# A minibinder against a staphylococcal YueH family protein

Our target was a YueH family protein from Staphylococcus, possibly just one domain of it: MRIRNSAVDRLKIKEVQLAEVERQVYIYKNESERATLIAIPDLEWSMLLPDTQDEQELETELVMHLFTLMDDDDAEHIARQIIQWLQ

We began with this 93-residue minibinder: SAPEQLRRVMMEVLEQQMAGGPLSEEGKRNLVSIFLRAPRYMMRLLKEAGELSEEMGEELFEVMAEVLAEVGVNAEDYREEYMRILREVLAEN

Computed backbone of the complex, before any changes:
């Protein structure tokens, strides 16, 4: 029987469209700090999301940080996609 | 509450923007640009929840003003634009 848990289960690499370009989004669960790292390497940006916030608070935090990087519609869209992937 | 959440997020963004030291004048303008977009997002959420009013709008402005004061920016210079945004959101059907 194979062990099913691996480092891959803590790492997700997803793709989003931003300004007609596909960009990777890295999602790392940091269990020791009880937080999730969200990174978009092409934009040289990352943040930590605490695991204790509810979904609406997390979405709002993501959106407002993404305002530093992109237009409002893109920020809201990408934030919602990230929240869905965290589930 | 919405004002408490806005303050927390604005302070986090401010701290991130200041990680390399005090903000330049261009950095301050960029921060204001970001901060004027954040209340609109929260206003829409509050309106959908039936909680947006002119009084709530003023509370959110006061939060923004307190945070901008940390970097020497007078939020009153932006009140007209902020109030335009608030009126637009309040008038949406």
């Amino acid at each position: 029987m194979r062990i099913r848990n691996s480092a891959v289960d803590r790492l997700k690499i997803k793709e989003v469209q931003l300004a007609e370009v596909e960009r990777q989004v890295y999602i790392y669960k940091n269990e020791s700090e009880r937080a999730t790292l969200i990174a978009i390497p092409d934009l040289e940006w990352s943040m930590l999301l605490p695991d204790t916030q509810d979904e609406q608070e997390l979405e709002t935090e993501l959106v407002m940080h993404l305002f530093t990087l992109m237009d409002d519609d893109d920020a809201e869209h990408i934030a919602r996609q990230i929240i869905q992937w965290l589930q | 509450s919405a004002p408490e959440q806005l303050r927390r997020v604005m302070m986090e963004v401010l701290e991130q923007q200041m990680a390399g030291g005090p903000l330049s004048e261009e950095g301050k303008r960029n921060l204001v640009s970001i901060f004027l977009r954040a209340p609109r997002y929260m206003m829409r959420l509050l309106k959908e929840a039936g909680e947006l009013s002119e009084e709530m709008g003023e509370e959110l402005f006061e939060v923004m003003a307190e945070v901008l004061a940390e970097v020497g920016v007078n939020a009153e210079d932006y009140r007209e634009e902020y109030m335009r945004i608030l009126r637009e959101v309040l008038a949406e059907n």

The site lay mainly along one target helix, where Thr60, Val63, Met64, Phe67 and Thr68 offered packing surface, flanked by acidic Glu57, Glu61, Asp72 and Glu76. The binder faced it with helices 1 and 2.

Every structure and outcome here was computed, and none was checked by experiment. In each round, a script made substitutions in the best binder so far, which we'll call the parent sequence.

## The two contact helices

Round 1 was p.Arg37Thr + p.Tyr41Ile + p.Arg44Lys. Arg37 had touched the target's Phe67, Met70 and Asp72; Tyr41 lay against its Thr60, Val63, Phe67 and Glu76; and Arg44 paired with Glu76. With these adopted, the target was predicted to be held far more weakly. No reliable pose emerged, and the blame could not be divided.

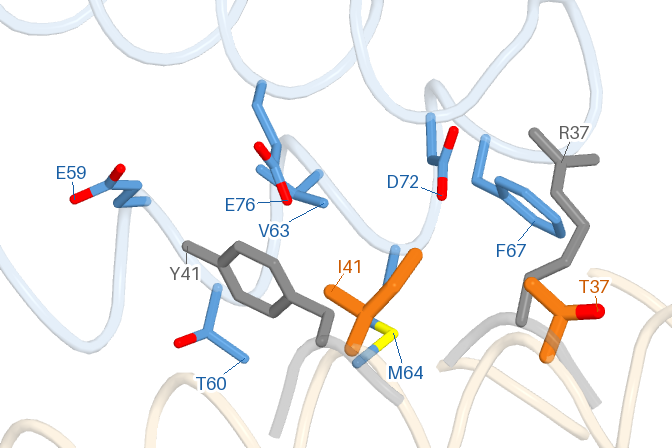
Here are p.Tyr41Ile and p.Arg37Thr near the target's Val63, Phe67 and Asp72, with old side chains gray, new ones orange and target residues blue. Each close-up shows one of several predicted models, with close polar atoms joined by dashes; a bond that most other predictions lack is treated as absent in the text.

Round 2 brought p.Gln5Phe + p.Val13Ile. Gln5 had rested on the target's Thr60, and Val13 on its His65 and Thr68. This was predicted to be a better binder than the parent sequence, and we carried it forward. Phe5 spread over the target's Glu57, Thr60 and Glu61, Ile13 met Met64 and His65, and the binder's Leu45 reached Thr60. Extra nonpolar surface, from either substitution or both, plausibly helped.

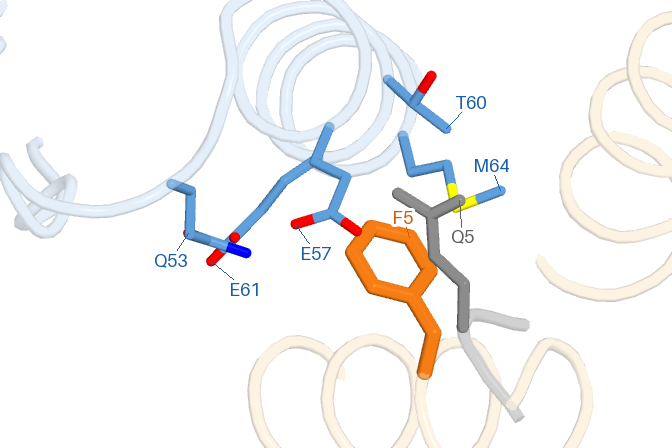
This is p.Gln5Phe beside the target's Glu57, Thr60 and Glu61.

Round 3 tried p.Leu6Ala + p.Ala38Leu, where both old residues touched the target's Met64. The variant was predicted to bind far less strongly, and its placement was uncertain. Trimming one side of the methionine's pocket while enlarging the other may have spoiled the fit.

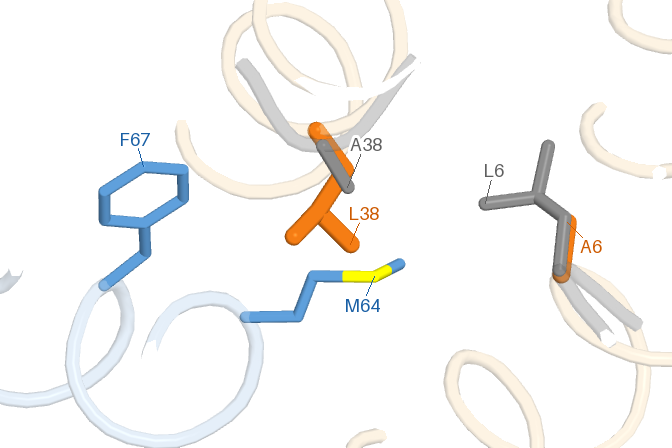
We see p.Ala38Leu and p.Leu6Ala around the target's Met64 and Phe67.

Round 4, p.Val32Ala + p.Ser33Asp, changed helix 2 residues with no steady hold on the target. The prediction was a tighter grip, and this became the parent sequence. Neither new residue made lasting contact, so the contacts left the gain unexplained.

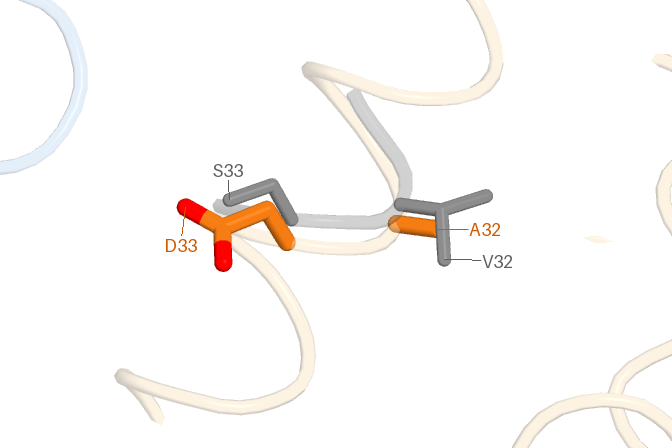
This view shows p.Val32Ala and p.Ser33Asp, with no target residue close enough to draw.

## Helix 2 and the surface from Met64 to Asp72

Round 5 was p.Arg37Ser + p.Ala38Val. Arg37 had hydrogen-bonded to the target's backbone at Phe67 and Met70 and formed a salt bridge with Asp72, while Ala38 touched Met64. As modelled, we had a far poorer binder, with no dependable pose. Serine lacked arginine's reach and charge, though valine, a weaker helix former than alanine, may also have hurt.

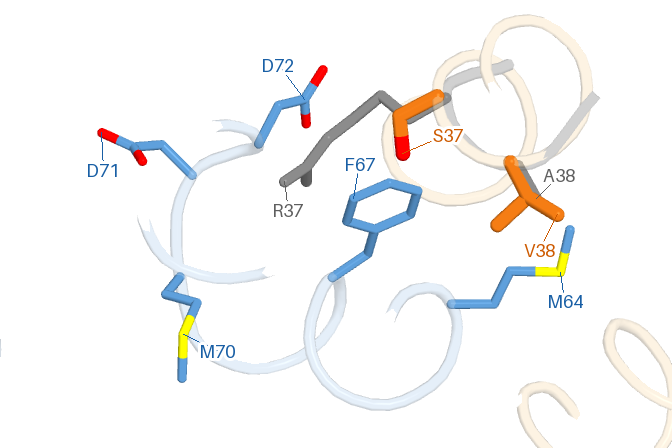
Laid onto the earlier pose, p.Arg37Ser and p.Ala38Val appear near the target's Met64, Phe67 and Asp72.

In round 6 came p.Asn30Arg + p.Met42Gln. Asn30 had no regular partner, and Met42 packed against the target's Met64. This variant was computed to bind less strongly. Arg30 hydrogen-bonded to the target's Thr68 backbone, and Gln42 moved to Thr60. The binder's Tyr41 left the target's Phe67 and hydrogen-bonded to Glu59, so a shift in packing may have outweighed the new bonds.

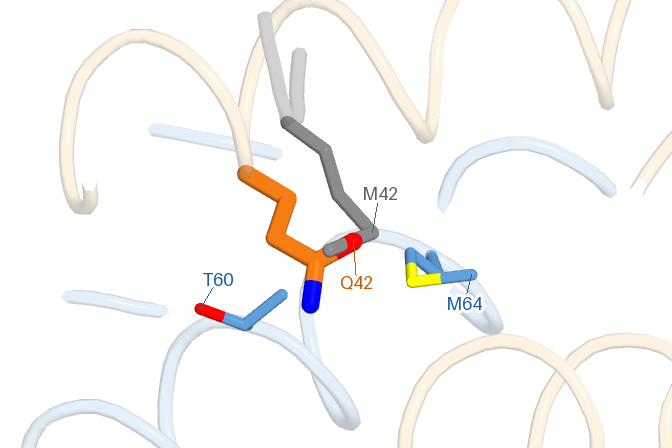
Here p.Met42Gln sits by the target's Thr60 and Met64.

Round 7 combined p.Glu12Tyr + p.Arg37Tyr. Glu12 had hydrogen-bonded to the target's His65, close to the like charge of Glu61, and Arg37 engaged Phe67, Met70 and Asp72. With both tyrosines in, the expected hold was far weaker, and no settled pose appeared. Losing the salt bridge to Asp72 was one possible cause.

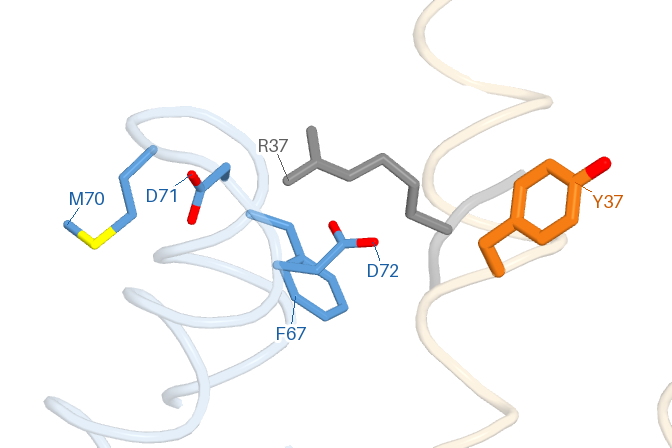
This is p.Arg37Tyr facing the target's Phe67, Met70 and Asp72.

Round 8 made p.Arg37Met alone, at the same contacts with the target's Phe67, Met70 and Asp72. It was predicted to be a far poorer binder than the parent sequence. Met37 still packed against Phe67 and Asp72, but the salt bridge and backbone hydrogen bonds vanished, as did the bond from the binder's Gln16 to the target's Ser46. Length alone apparently could not replace arginine's charged, hydrogen-donating tip, which also fitted the threonine, serine and tyrosine results.

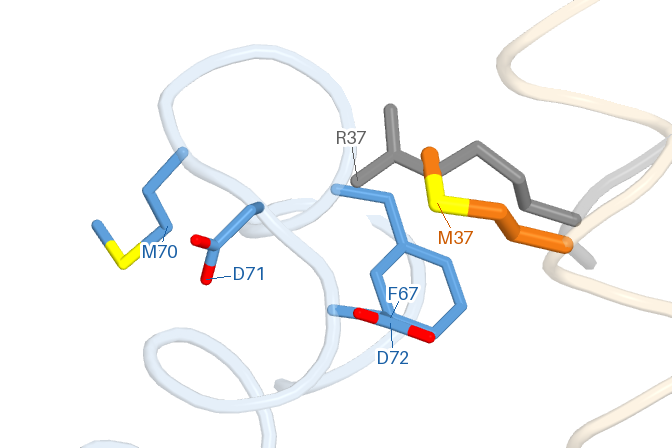
We see p.Arg37Met beside the target's Phe67, Met70 and Asp72.

Round 9 was p.Glu25Pro + p.Met42Gln + p.Met83Glu. Of the old residues, only Met42 consistently touched the target, at Met64. The variant was predicted to bind more strongly, and we kept all three substitutions. Gln42 stayed on Met64 and the binder's Phe5 joined it, although Gln16 lost its bond to the target's Ser46. Pro25 and Glu83 made no steady contact. Glutamine at 42 had now appeared in both a loss and a gain, so its effect seemed to depend on its company.

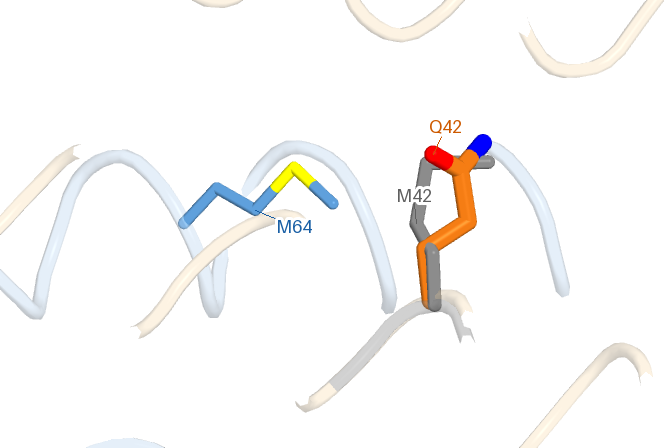
Here is p.Met42Gln next to the target's Met64.

## The flanks at His65 and Thr60

Round 10 tried p.Gln16Ile + p.Ile34Tyr. Gln16 had grazed the target's Trp45, Ser46, His65 and Thr68, while Ile34 packed on Phe67 and Thr68. The modelled hold was far weaker. Ile16 only brushed His65, Tyr34 kept Thr68 but lost Phe67, and the binder's Phe5 left the target's Met64. Perhaps the ring fitted less snugly than isoleucine.

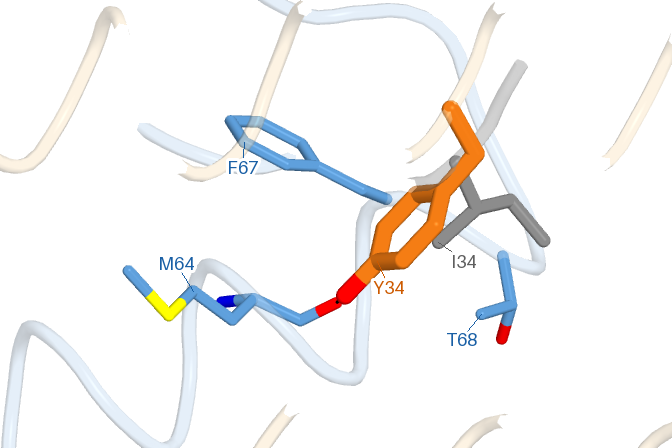
This is p.Ile34Tyr near the target's Met64, Phe67 and Thr68.

Round 11 brought p.Ile13Val + p.Gln17Tyr. Ile13 had sat against the target's Met64 and His65, and Gln17 just reached Thr68. This was computed to be a far poorer binder, and it could not be placed with confidence. Valine had been compatible with the starting pose, which cast some suspicion on the bulky tyrosine.

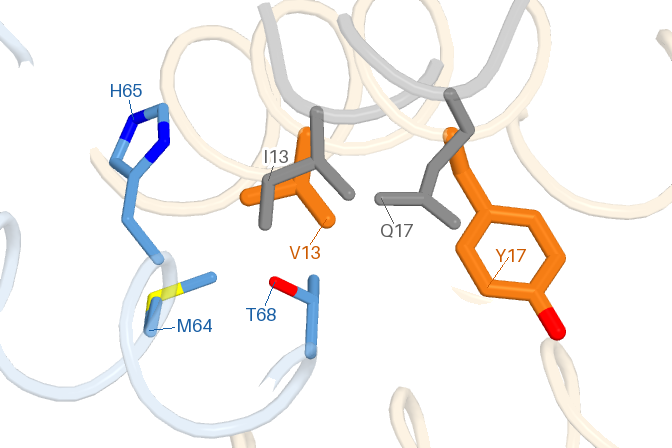
We see p.Ile13Val and p.Gln17Tyr by the target's Met64, His65 and Thr68.

Round 12 was p.Phe5Ala + p.Gln16Glu + p.Arg40Trp. Phe5 had covered the target's Glu57, Thr60, Glu61 and Met64, Gln16 skimmed the area around His65, and Arg40 formed a salt bridge with Asp72. The variant was expected to bind far less strongly, and its pose was unresolved. Losing a ring, losing a positive charge or adding an acid near this acidic site could each have contributed.

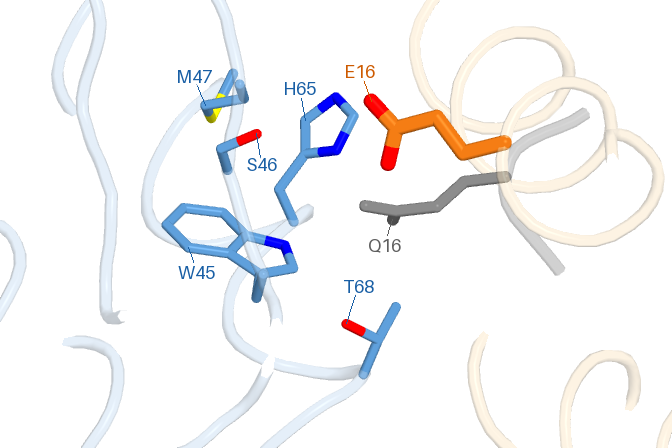
Laid onto the earlier pose, p.Gln16Glu appears near the target's Trp45, Ser46 and His65.

Round 13 combined p.Phe5His + p.Tyr41His + p.Leu45Ile. All three old residues had touched the target's Thr60, with Tyr41 extending to Val63, Phe67 and Glu76. With these in place, we could expect a far looser hold. No trustworthy pose emerged; the smaller, more polar histidines may have covered this surface poorly.

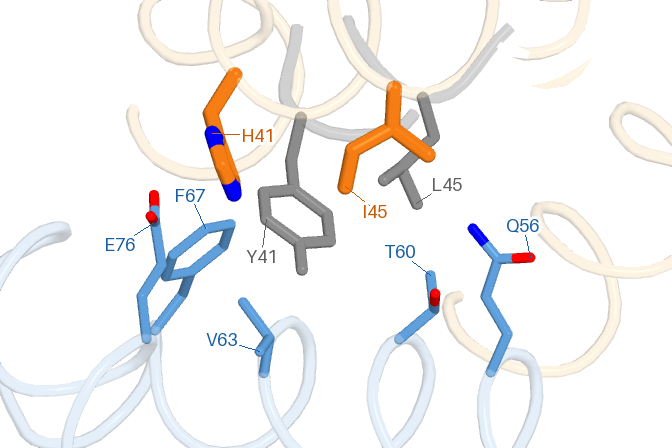
Here p.Tyr41His and p.Leu45Ile, laid onto the earlier pose, face the target's Thr60, Val63 and Phe67.

Round 14 was p.Glu12Lys + p.Gln16Asp. Glu12 had bonded to the target's His65 near Glu61, and Gln16 lightly touched His65 and its neighbours. This was modelled as a far poorer binder than the parent sequence. Lys12 did form a salt bridge with the target's Glu61, as did the binder's Arg8 with Glu57, and Asp16 brushed His65. But the hydrogen bond to His65 went, and the binder's Phe5 lost Glu61 and Met64. Better charge pairing apparently did not cover those losses.

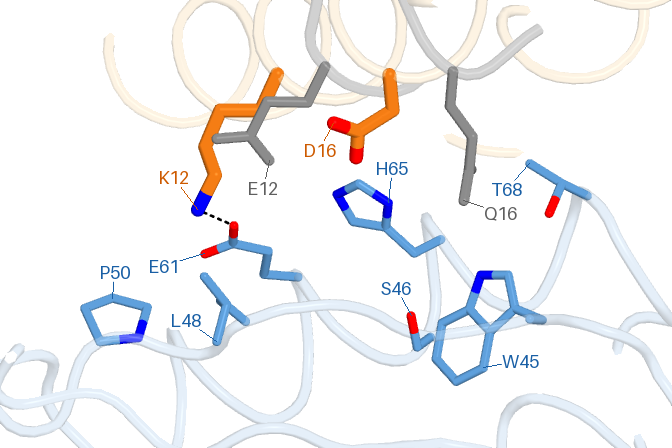
This view shows p.Glu12Lys and p.Gln16Asp near the target's Ser46, Glu61 and His65.

## In and around the Met64 and Phe67 patch

Round 15 tried p.Phe5Trp + p.Ile34Leu. Phe5 had spanned the target's Glu57, Thr60, Glu61 and Met64, and Ile34 met Phe67 and Thr68. The variant was computed to bind far less strongly, with no convincing pose. Both positions stayed hydrophobic, so shape may have mattered at one or both.

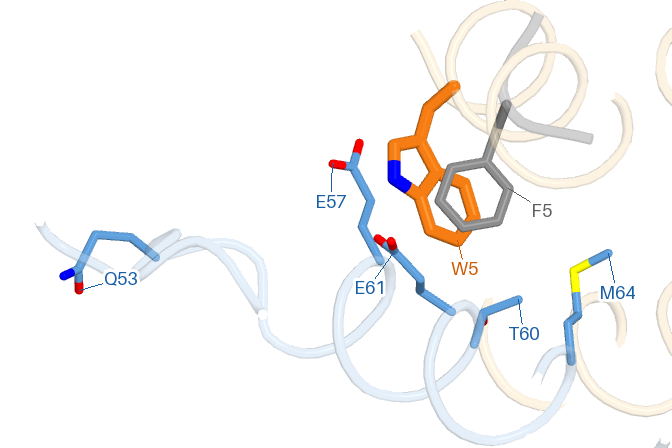
Here is p.Phe5Trp beside the target's Glu57, Thr60, Glu61 and Met64.

Round 16 brought p.Phe5Tyr + p.Tyr41Ala + p.Leu45Ala, at the residues gathered around the target's Thr60. The predicted grip was far weaker, and the binder found no clear placement. The alanines removed much of the packing surface, so we could not judge tyrosine at 5 separately.

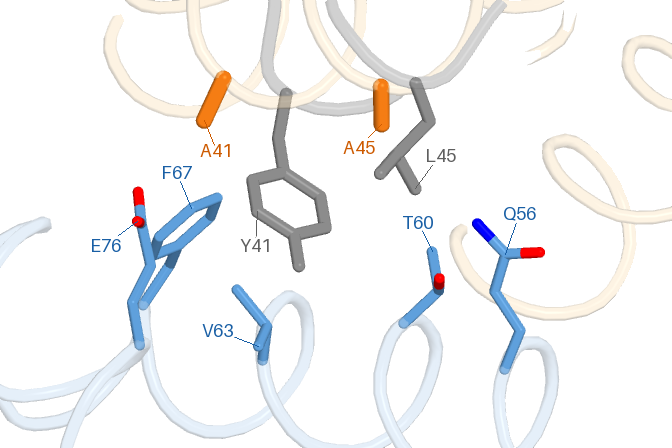
Laid onto the earlier pose, p.Tyr41Ala and p.Leu45Ala appear by the target's Thr60, Val63 and Phe67.

Round 17 was p.Pro39Ala, at a helix 2 residue with no stable target contact. This was expected to be a better binder, and it became the parent sequence. Ala39 made no steady contact either. Proline lacks the backbone hydrogen that helices use for bonding, so alanine may have steadied the stretch carrying the binder's Arg37 and Tyr41.

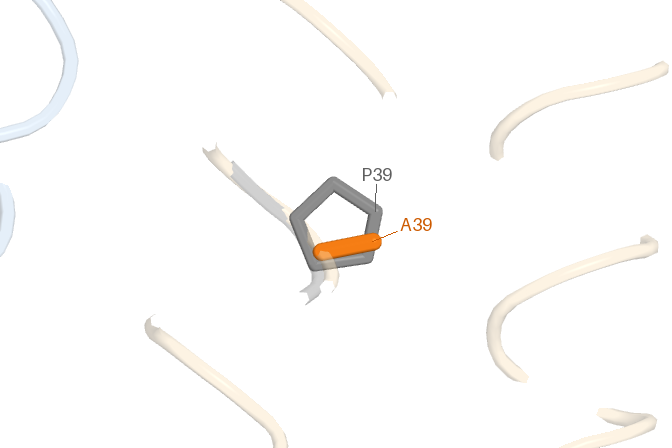
This is p.Pro39Ala, with no target residue near enough to draw.

Round 18 combined p.Arg29Ala + p.Tyr41Met + p.Glu92Ala. Only Tyr41 had steadily engaged the target, at Thr60, Val63, Phe67 and Glu76. The variant was predicted to bind far less strongly. Met41 touched Val63, Asp72 and Glu76 but gave up Thr60 and Phe67, while the binder's Leu6 and Val9 lost the target's Met64 and Glu61, respectively. A flexible chain may have been a poor stand-in for the broad ring.

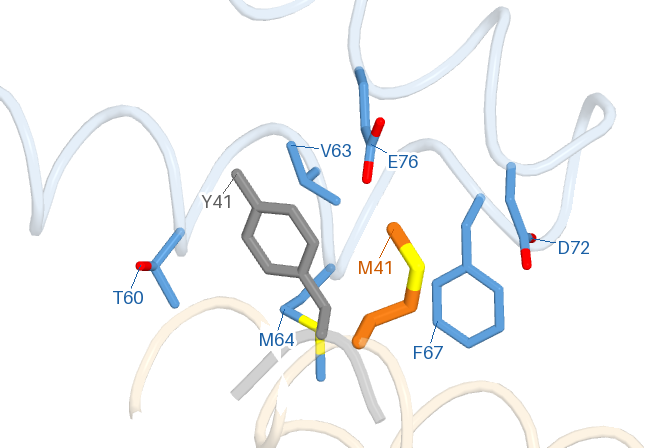
We see p.Tyr41Met among the target's Thr60, Val63, Phe67 and Glu76.

Round 19 was p.Ala38Met + p.Arg44His. Ala38 had touched the target's Met64, and Arg44 paired with Glu76. The target was predicted to be held about as tightly, and the parent sequence stayed. Met38 packed on both Met64 and Phe67, while His44 had no steady partner. Added packing may have offset the lost salt bridge.

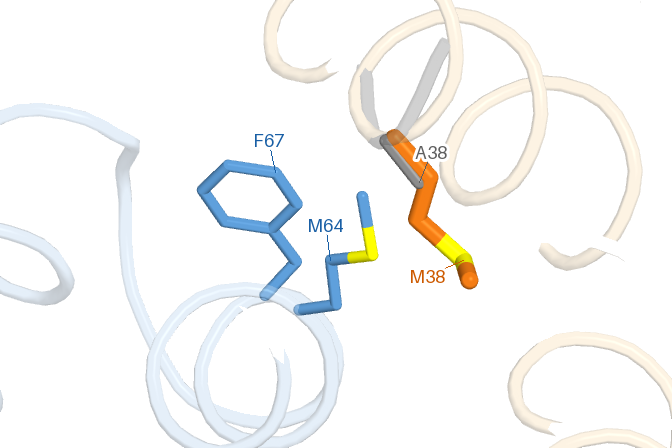
Here p.Ala38Met lies by the target's Met64 and Phe67.

## The whole interface

The best design came from round 17: SAPEFLRRVMMEILEQQMAGGPLSPEGKRNLADIFLRAARYQMRLLKEAGELSEEMGEELFEVMAEVLAEVGVNAEDYREEYERILREVLAEN

It carried p.Gln5Phe + p.Val13Ile + p.Glu25Pro + p.Val32Ala + p.Ser33Asp + p.Pro39Ala + p.Met42Gln + p.Met83Glu. It was predicted to bind far better than the starting design, with a confidently modelled interface.

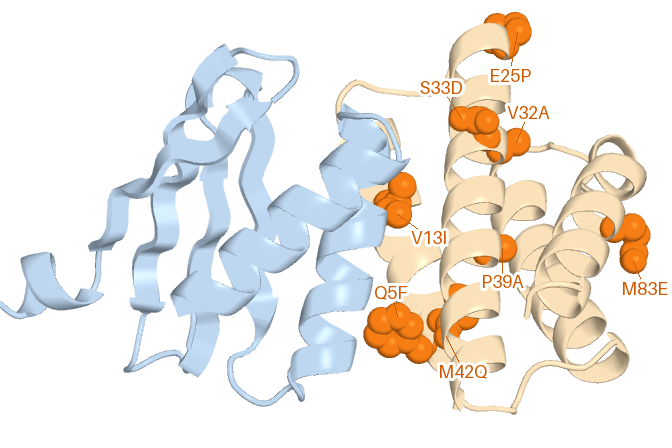
The final complex has the target in pale blue, the binder in pale orange and side chains changed from the start as orange spheres.

So what did this target want? The predictions favored a nonpolar cradle for its Met64, built from the binder's Phe5, Leu6, Val9, Ile13 and Ala38, with Ile34 on the target's Phe67 and Thr68. They also favored a broad aromatic ring at binder position 41, with Leu45 beside it on the target's Thr60. Most of these preferences came from combined substitutions and remained tentative.

The clearest preference was for arginine at binder position 37, reaching the target's backbone and Asp72. Around the rim, the favored design kept Arg8 on the target's Glu61, Glu12 on its His65 and Arg44 on its Glu76, though Arg44 looked negotiable. Behind the interface, alanine suited position 39 better than proline.

The predictions argued against replacing Arg37, shrinking the rings at 5 and 41, or trading close packing for extra salt bridges. Bulk at 38 was no automatic barrier, since methionine fitted, but variants with branched leucine or valine there fared badly.